# Fitting a nanobody to a helical patch on a DUF3168 protein

How does a binder grip a surface where alanine, glycine, valine and leucine lie among charged residues? The nonpolar residues offer hydrogen bonds only through their backbone, and the charges are costly to bury. This site, on the DUF3168 domain-containing protein of Azospirillum doebereinerae, poses that problem.

Target sequence: MRLEAFQDRLHDAGLGTAGIDLFTYAMPSSAIEGVMLRATQTPTPINHEMPGYFPAGSFQLVVRAPDPDSGFTKVQACTVALDIRSETVGGYHVHHCRPRHLPLVSPQADGAGLEFAVTFDVNFSLD

Starting nanobody (VHH): EVQLLESGGGLVQPGGSLRLSCAASGRTSGIFTMGWFRQAPGKGREFVATIFWKIDYAYYGDSVKGRFTISRDNSKNTAYLQMNSLRAEDTAVYYCAATRKFRGPLYRESSYDYWGQGTQVTVSS

Co-folded model of the target and the binder:
């Protein structure tokens, strides 16, 4: 699954600008604020008896923010924009996309702010 | 099924302030965002601001960022646009808009299903 389609959705919701504060796959280690979509460590299974159907896809939303209020607000807004039911997104038919858990919150390495992570479950078909 | 009514427009001097209100009525449950567009004479509608209805996240057009603030009062089903440091180029009819579903770019008028009739804002000396 190409995550750029979901990045475009976040851009369309006013949640960032690609290459400035909205990233896919990698975010600069020096960025103390921004939004990223990245792959999880769990590979999406292929069902060869139902080719083009992927009920167990996933990706991770990562938000860096200077304080808890701005971080939780941004994560919530991104989650609302990524809560998808029966839509076509970037050539994928997304049956659903929804957060797996509440945000995981951790400090950034040098104490400059916070990092928020949410895994999304994606049930999709090739369109 | 959702009706929007703008109020608070009027005549104001440059550098002044004005607050617009947009009251929603009818089936107001499930609003996704509510926002403002404006139309100056002879121009198309320009995106001003929108706010997510269930969270305090606002998105602003570049021409108003830092000067305008959008807010909401869900107990009154009302969105507010606080306009500060007004300029002559802010003269327009301001339209309230709402949608129940995120279907495209929130800065495009085609993403909104419900529209008010507009309120005139005039900035002149």
């Amino acid at each position: 699954m190409r995550l750029e389609a979901f990045q475009d959705r976040l851009h369309d919701a006013g949640l960032g600008t690609a290459g400035i504060d909205l990233f896919t796959y990698a975010m600069p280690s020096s960025a103390i604020e921004g939004v990223m979509l990245r792959a999880t460590q769990t590979p999406t299974p292929i069902n060869h008896e139902m080719p083009g159907y992927f009920p167990a896809g996933s990706f991770q939303l990562v938000v860096r923010a200077p304080d808890p209020d701005s971080g939780f607000t941004k994560v919530q807004a991104c989650t609302v924009a990524l809560d998808i039911r029966s839509e076509t997104v970037g050539g994928y038919h997304v049956h659903h996309c929804r957060p797996r858990h509440l945000p995981l919150v951790s400090p950034q390495a040098d104490g400059a702010g916070l990092e928020f992570a949410v895994t999304f479950d994606v049930n999709f078909s090739l369109d | 099924e959702v009706q929007l009514l703008e109020s608070g427009g009027g005549l104001v001097q440059p550098g002044g302030s004005l607050r617009l209100s947009c009251a929603a009525s009818g089936r107001t449950s499930g609003i996704f965002t509510m926002g403002w567009f404006r139309q100056a004479p002879g121009k198309g509608r320009e995106f001003v601001a929108t706010i997510f209805w269930k969270i305090d996240y606002a998105y602003y057009g570049d021409s108003v960022k830092g000067r305008f603030t959008i807010s909401r009062d869900n107990s009154k089903n009302t969105a507010y646009l606080q306009m500060n440091s007004l300029r002559a180029e802010d003269t327009a009819v301001y339209y309230c808009a709402a949608t129940r579903k995120f279907r495209g770019p929130l800065y495009r008028e085609s993403s909104y299903d419900y529209w008010g009739q507009g309120t005139q804002v005039t900035v002149s000396s």

All structures and binding effects here come from computation rather than experiment. Numbering runs sequentially along each chain, not by an antibody scheme.

All three binder loops reach the site. In CDR1, F32 touches target V80. In CDR2, F52 and I55 cover target A77 and V80, Y57 hydrogen-bonds to the backbone of target G14, and Y59 rests against that glycine. In CDR3, F102, P105 and L106 gather around target D12 and A13.

Each variant mutates the incumbent, the best binder so far, and is compared with it.

## K to N at position 101, F to Y at 102

Problem: Report the expected binding outcome of these CDR3 mutations.

Solution: Likely much impaired. Binder K101 only grazes target E87, whereas F102 lies against target R9, D12, A13 and A81. A hydroxyl may suit those alanines poorly, but the variant has no reliable pose to check. The starting design stays.

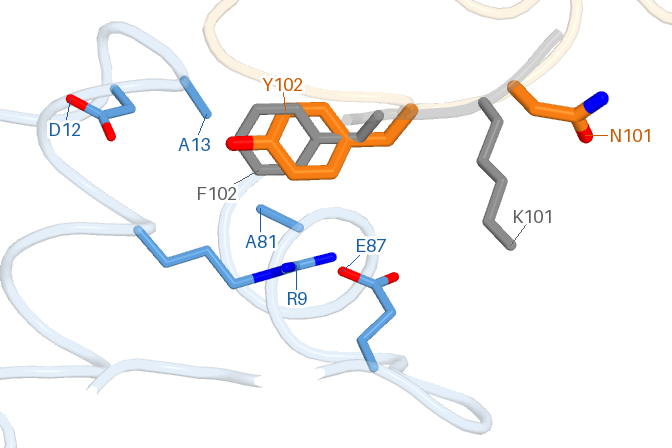
F to Y at position 102 and K to N at 101, old side chains gray and new orange, with target R9, D12, A13, A81 and E87 in blue. Throughout, dashed lines are the polar contacts of just the one model drawn; the description keeps to bonds found in a majority of the models.

## I to H at position 55, Y to L at 57, L to V at 106, Y to H at 107

Problem: Describe how this variant binds compared with the incumbent.

Solution: It is predicted to bind far more weakly. Its placement is uncertain, but leucine cannot reproduce binder Y57's side-chain bond to target G14, and histidine brings polarity where I55 meets target A77 and V80. Either may contribute.

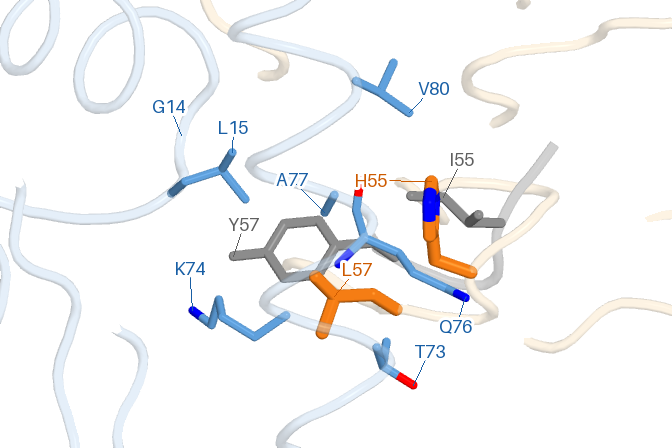
Y to L at position 57 and I to H at 55, with target G14, L15, A77 and V80.

## F to N at position 52, D to N at 56, F to Y at 102, Y to R at 107

Problem: Is binding better after these mutations, or not?

Solution: No, it is predicted to be far worse. No dependable complex emerges. Small, polar asparagine is plausibly a poor substitute for binder F52 over target A77 and V80, though its effect is not isolated.

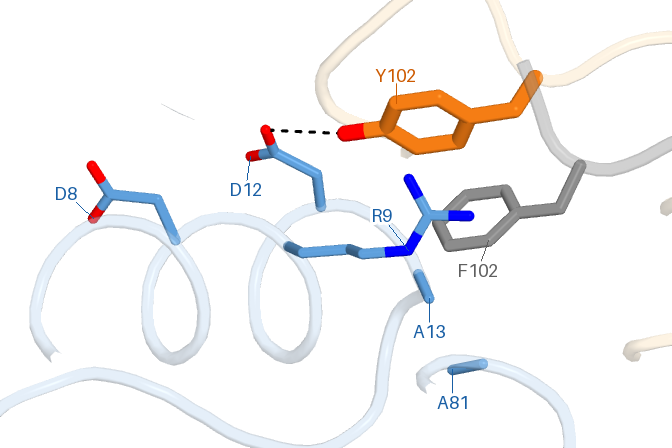
F to Y at position 102, with target D8, R9, D12, A13 and A81.

## Y to L at position 59, F to W at 102, L to I at 106, Y to L at 107

Problem: Can you tell whether this variant binds less or more avidly?

Solution: Far less avidly, by prediction. Binder F102 and L106 both touch target A13 in the incumbent. A larger ring and a differently branched chain might disturb that fit, but the new contacts are unresolved.

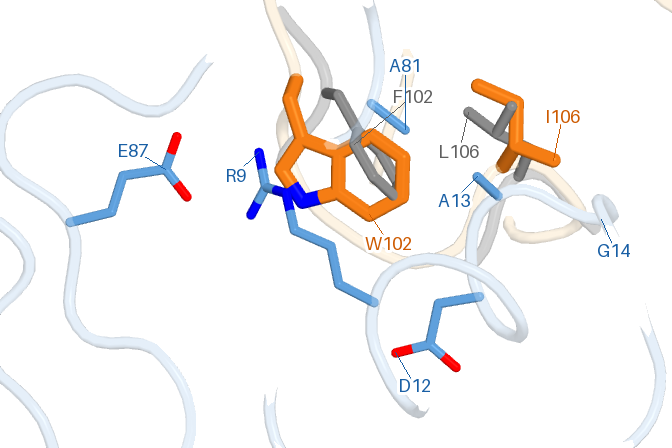
F to W at position 102 and L to I at 106, with target R9, D12, A13, G14 and A81.

## I to S at position 55, D to N at 56, F to Y at 102, R to L at 103

Problem: True or false: these mutations would favor binding.

Solution: False; they are expected to disfavor it strongly. Binder D56 and R103 make little or no contact, so suspicion falls on losing I55 and F102, which cover separate stretches of the site. The variant finds no convincing pose.

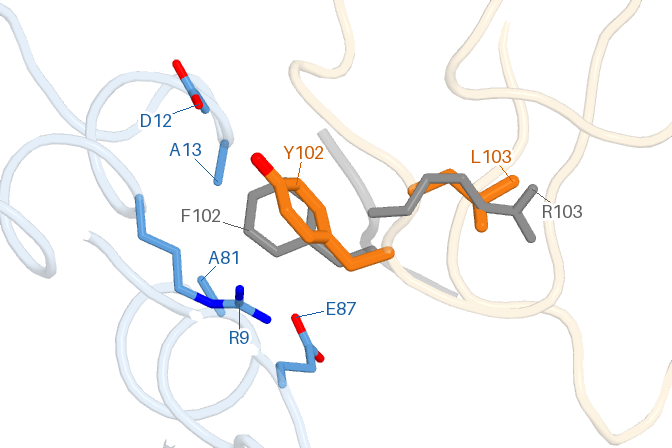
F to Y at position 102 and R to L at 103, overlaid on the incumbent's pose, with target R9, D12, A13 and E87.

## F to W at position 52, Y to F at 59

Problem: Report the expected outcome of these CDR2 mutations.

Solution: Binding is likely much improved. Binder W52 keeps phenylalanine's contacts with target A77 and V80 and adds A13, L15 and A81. Binder F59 now touches target A13 as well as G14, and the unchanged Y107 gains packing and a hydrogen bond with target D12.

Fuller burial of nonpolar surface probably helps, though neither mutation can take sole credit. Both carry forward in the new incumbent.

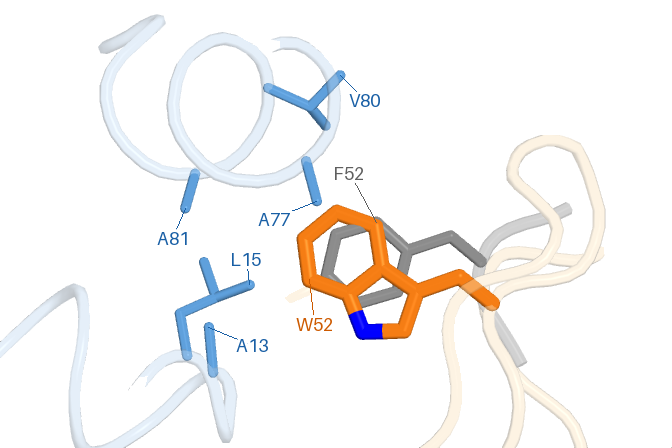
F to W at position 52, with target A13, L15, A77, V80 and A81.

## I to V at position 55, F to I at 59, P to E at 105, Y to L at 107

Problem: Describe this variant's binding relative to the new incumbent.

Solution: It is modelled as binding much more weakly. Binder V55 trades target V80 for T73, and binder I59 loses target A13. Replacing P105 with glutamate puts negative charge beside target D12, probably causing repulsion. The binder's hydrogen bonds from Y107 and from Y57 to target G14 also disappear.

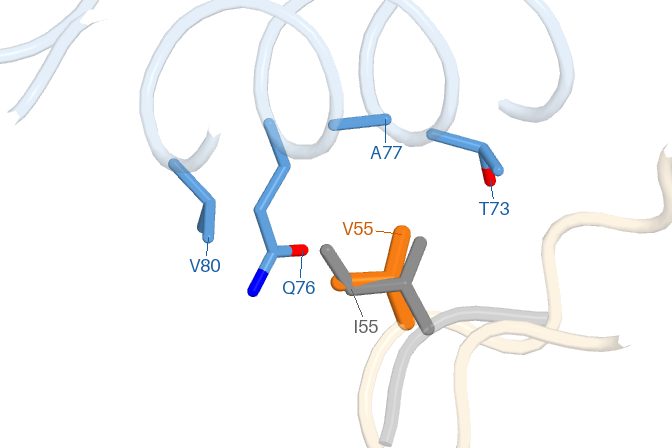
I to V at position 55, with target T73, Q76, A77 and V80.

## F to L at position 59, F to Y at 102, P to R at 105, L to M at 106

Problem: Is binding better after this combination, or not?

Solution: No, computed binding is far worse. Arginine might seem a good replacement for binder P105 beside target D12, but no trustworthy pose supports a salt bridge. Losing proline's rigidity or the neighboring packing may matter more.

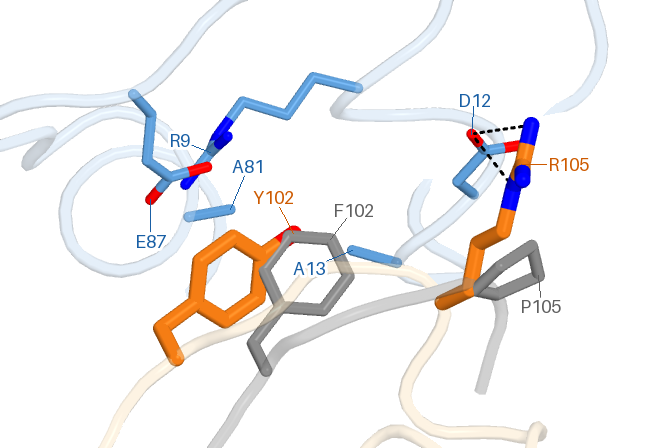
F to Y at position 102 and P to R at 105, with target R9, D12, A13 and A81.

## F to W at position 32, W to Y at 52, I to L at 55, P to H at 105

Problem: Would you say this variant binds less or more avidly?

Solution: Much less avidly, the prediction says. Binder F32, W52 and I55 all meet target V80, so reshaping them together may spoil a shared fit. The resulting geometry remains undetermined.

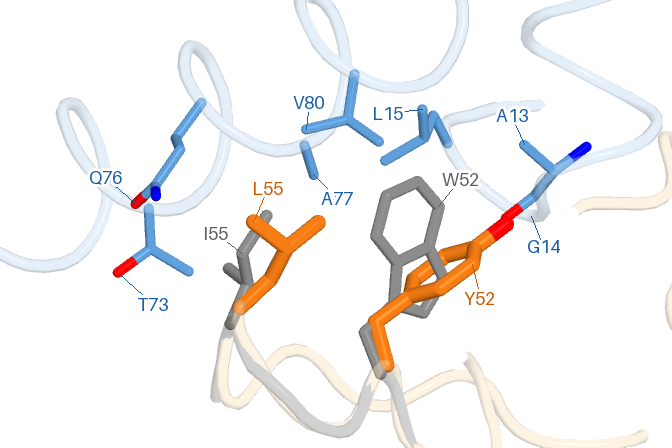
W to Y at position 52 and I to L at 55, overlaid on the incumbent's pose, with target L15, Q76, A77 and V80.

## W to L at position 52, Y to L at 57

Problem: True or false: these leucines would favor binding.

Solution: False; a large loss is predicted. The variant cannot be placed reliably. Leucine is nonpolar, but probably cannot match binder W52's broad coverage, and it lacks the hydroxyl of Y57, a residue that hydrogen-bonds to target G14 and K74.

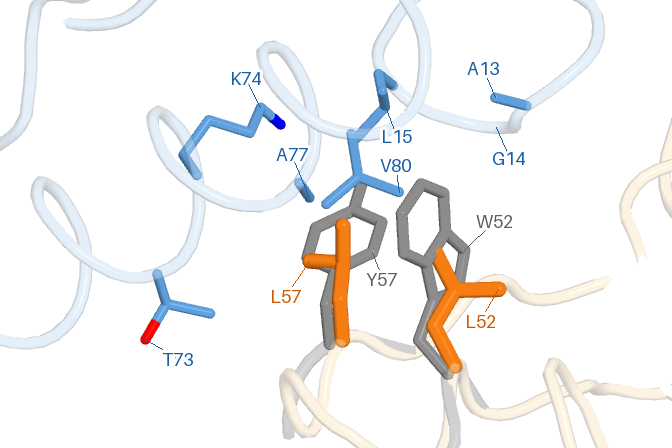
Y to L at position 57 and W to L at 52, overlaid on the incumbent's pose, with target G14, L15, K74 and V80.

## W to F at position 52, I to S at 55, F to Y at 59 and 102

Problem: Report the expected binding outcome relative to the incumbent.

Solution: Likely greatly impaired. The nanobody docks differently. Its Y59 leaves target A13 and G14 for F72 and T73, its Y102 shifts onto target L15, K74 and A77, and its S55 makes only glancing contact. New hydrogen bonds to the target backbone at F72 and A13 apparently do not compensate.

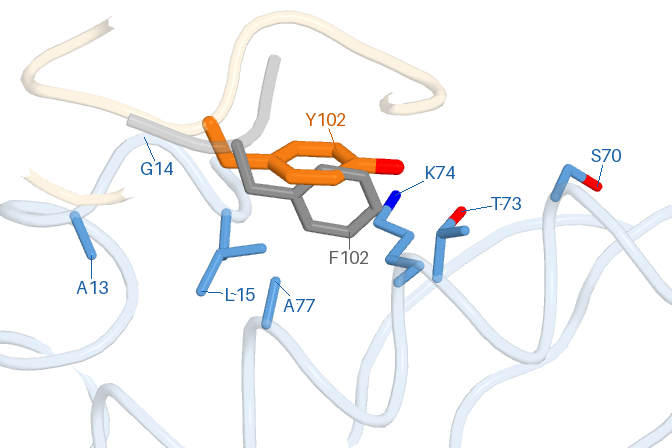
F to Y at position 102, with the incumbent overlaid on the new pose, beside target A13, L15, K74 and A77.

## F to Y at positions 32 and 59

Problem: Describe how the variant binds with these two added hydroxyls.

Solution: It is expected to bind far more weakly. In the incumbent, F32 touches target V80, and F59 touches target A13 and G14. Burying a hydroxyl could be costly, yet the starting design accommodates Y59. Without a credible pose, contacts cannot explain so large a loss.

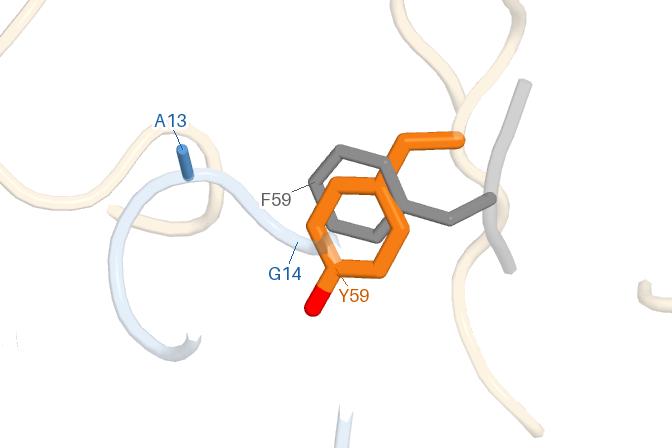
F to Y at position 59, with target A13 and G14.

## I to V at position 55, Y to S at 57, G to S at 104, L to F at 106

Problem: Is binding better with these mutations, or not?

Solution: No, it is predicted to be much worse. Serine keeps a hydroxyl but is probably too short to span target G14, L15, T73, K74 and A77 as binder Y57 does. No clear pose emerges, and the other mutations may contribute.

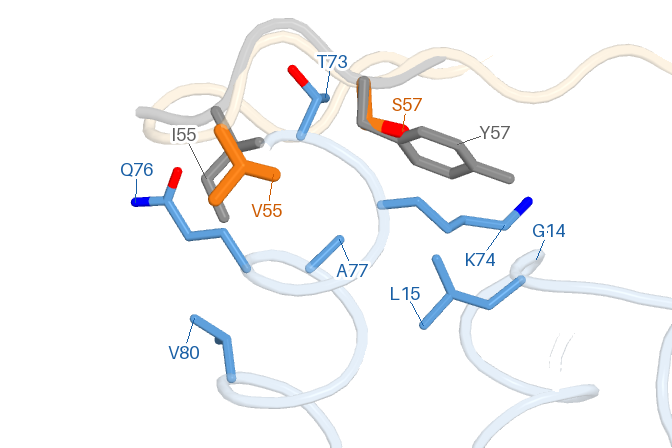
Y to S at position 57 and I to V at 55, overlaid on the incumbent's pose, with target G14, T73, K74 and A77.

## W to F at position 52, F to Y at 59, K to L at 101, F to Y at 102

Problem: Can you say whether this variant binds less or more avidly?

Solution: Far less avidly, as modelled. It reverses the earlier beneficial pair and again alters binder F102, while K101 has no stable contact to lose. Poorer nonpolar packing is plausible, though the pose is unsettled.

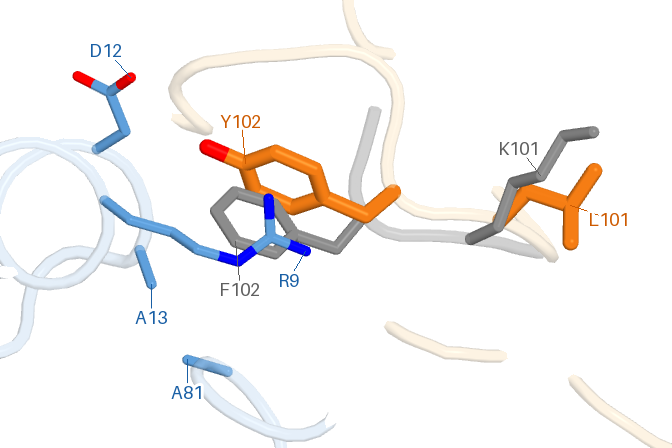
F to Y at position 102 and K to L at 101, overlaid on the incumbent's pose, with target R9, D12, A13 and A81.

## F to Y at position 32, W to F at 52, Y to F at 107, E to P at 109

Problem: True or false: this combination would favor binding.

Solution: True; predicted binding improves. Binder Y32 still touches target V80 and adds a hydrogen bond to its backbone. However, binder F52 retains only target V80, binder F102 loses target A81, and binder F107 stays against target H11 and D12 without its former hydrogen bond.

The new bond may help, and P109, which like E109 has no stable contact, may stiffen CDR3. Since Y32 also appears in a losing variant, its value seems to depend on context. All four mutations carry forward.

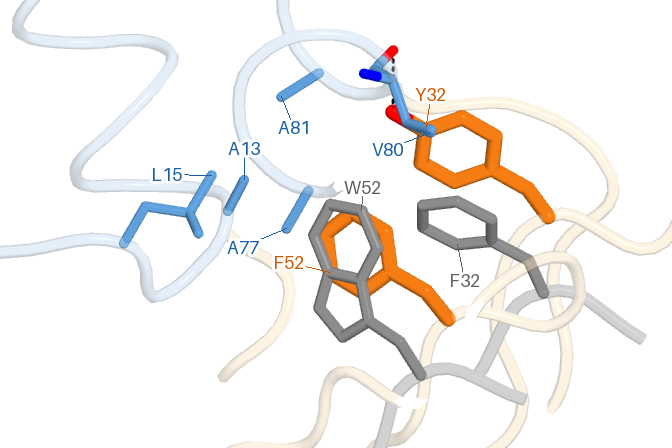
W to F at position 52 and F to Y at 32, with target A13, L15, A77, V80 and A81.

## What this target wants from a binder

This last variant is the best overall, with far better predicted binding than the start. It differs from the start by Y32, F59, F107 and P109.

Final sequence: EVQLLESGGGLVQPGGSLRLSCAASGRTSGIYTMGWFRQAPGKGREFVATIFWKIDYAFYGDSVKGRFTISRDNSKNTAYLQMNSLRAEDTAVYYCAATRKFRGPLFRPSSYDYWGQGTQVTVSS

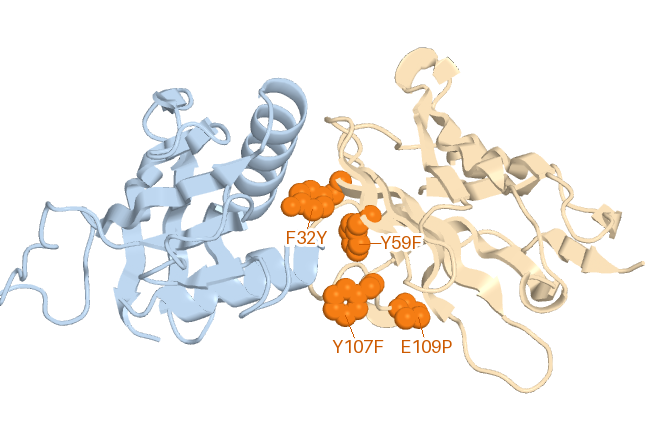
The final complex, target pale blue and binder pale orange, with side chains that differ from the start as orange spheres.

The predictions favor aromatic and other nonpolar side chains, anchored by hydrogen bonds to the target's backbone: binder Y32 to target V80, binder Y57 to target G14, and the main chain of binder L106 to target D12.

Along the target's Q76 to V80 stretch, they favor binder F or W at 52 and isoleucine at 55. Around target H11 to G14, they favor binder phenylalanines at 59 and 102, proline at 105 and an aromatic ring at 107.

They argue against shrinking binder Y57, placing small polar residues at 52 or 55, adding a hydroxyl or bulk at 102, and bringing negative charge beside target D12. Every variant combines mutations, so each preference remains an inference.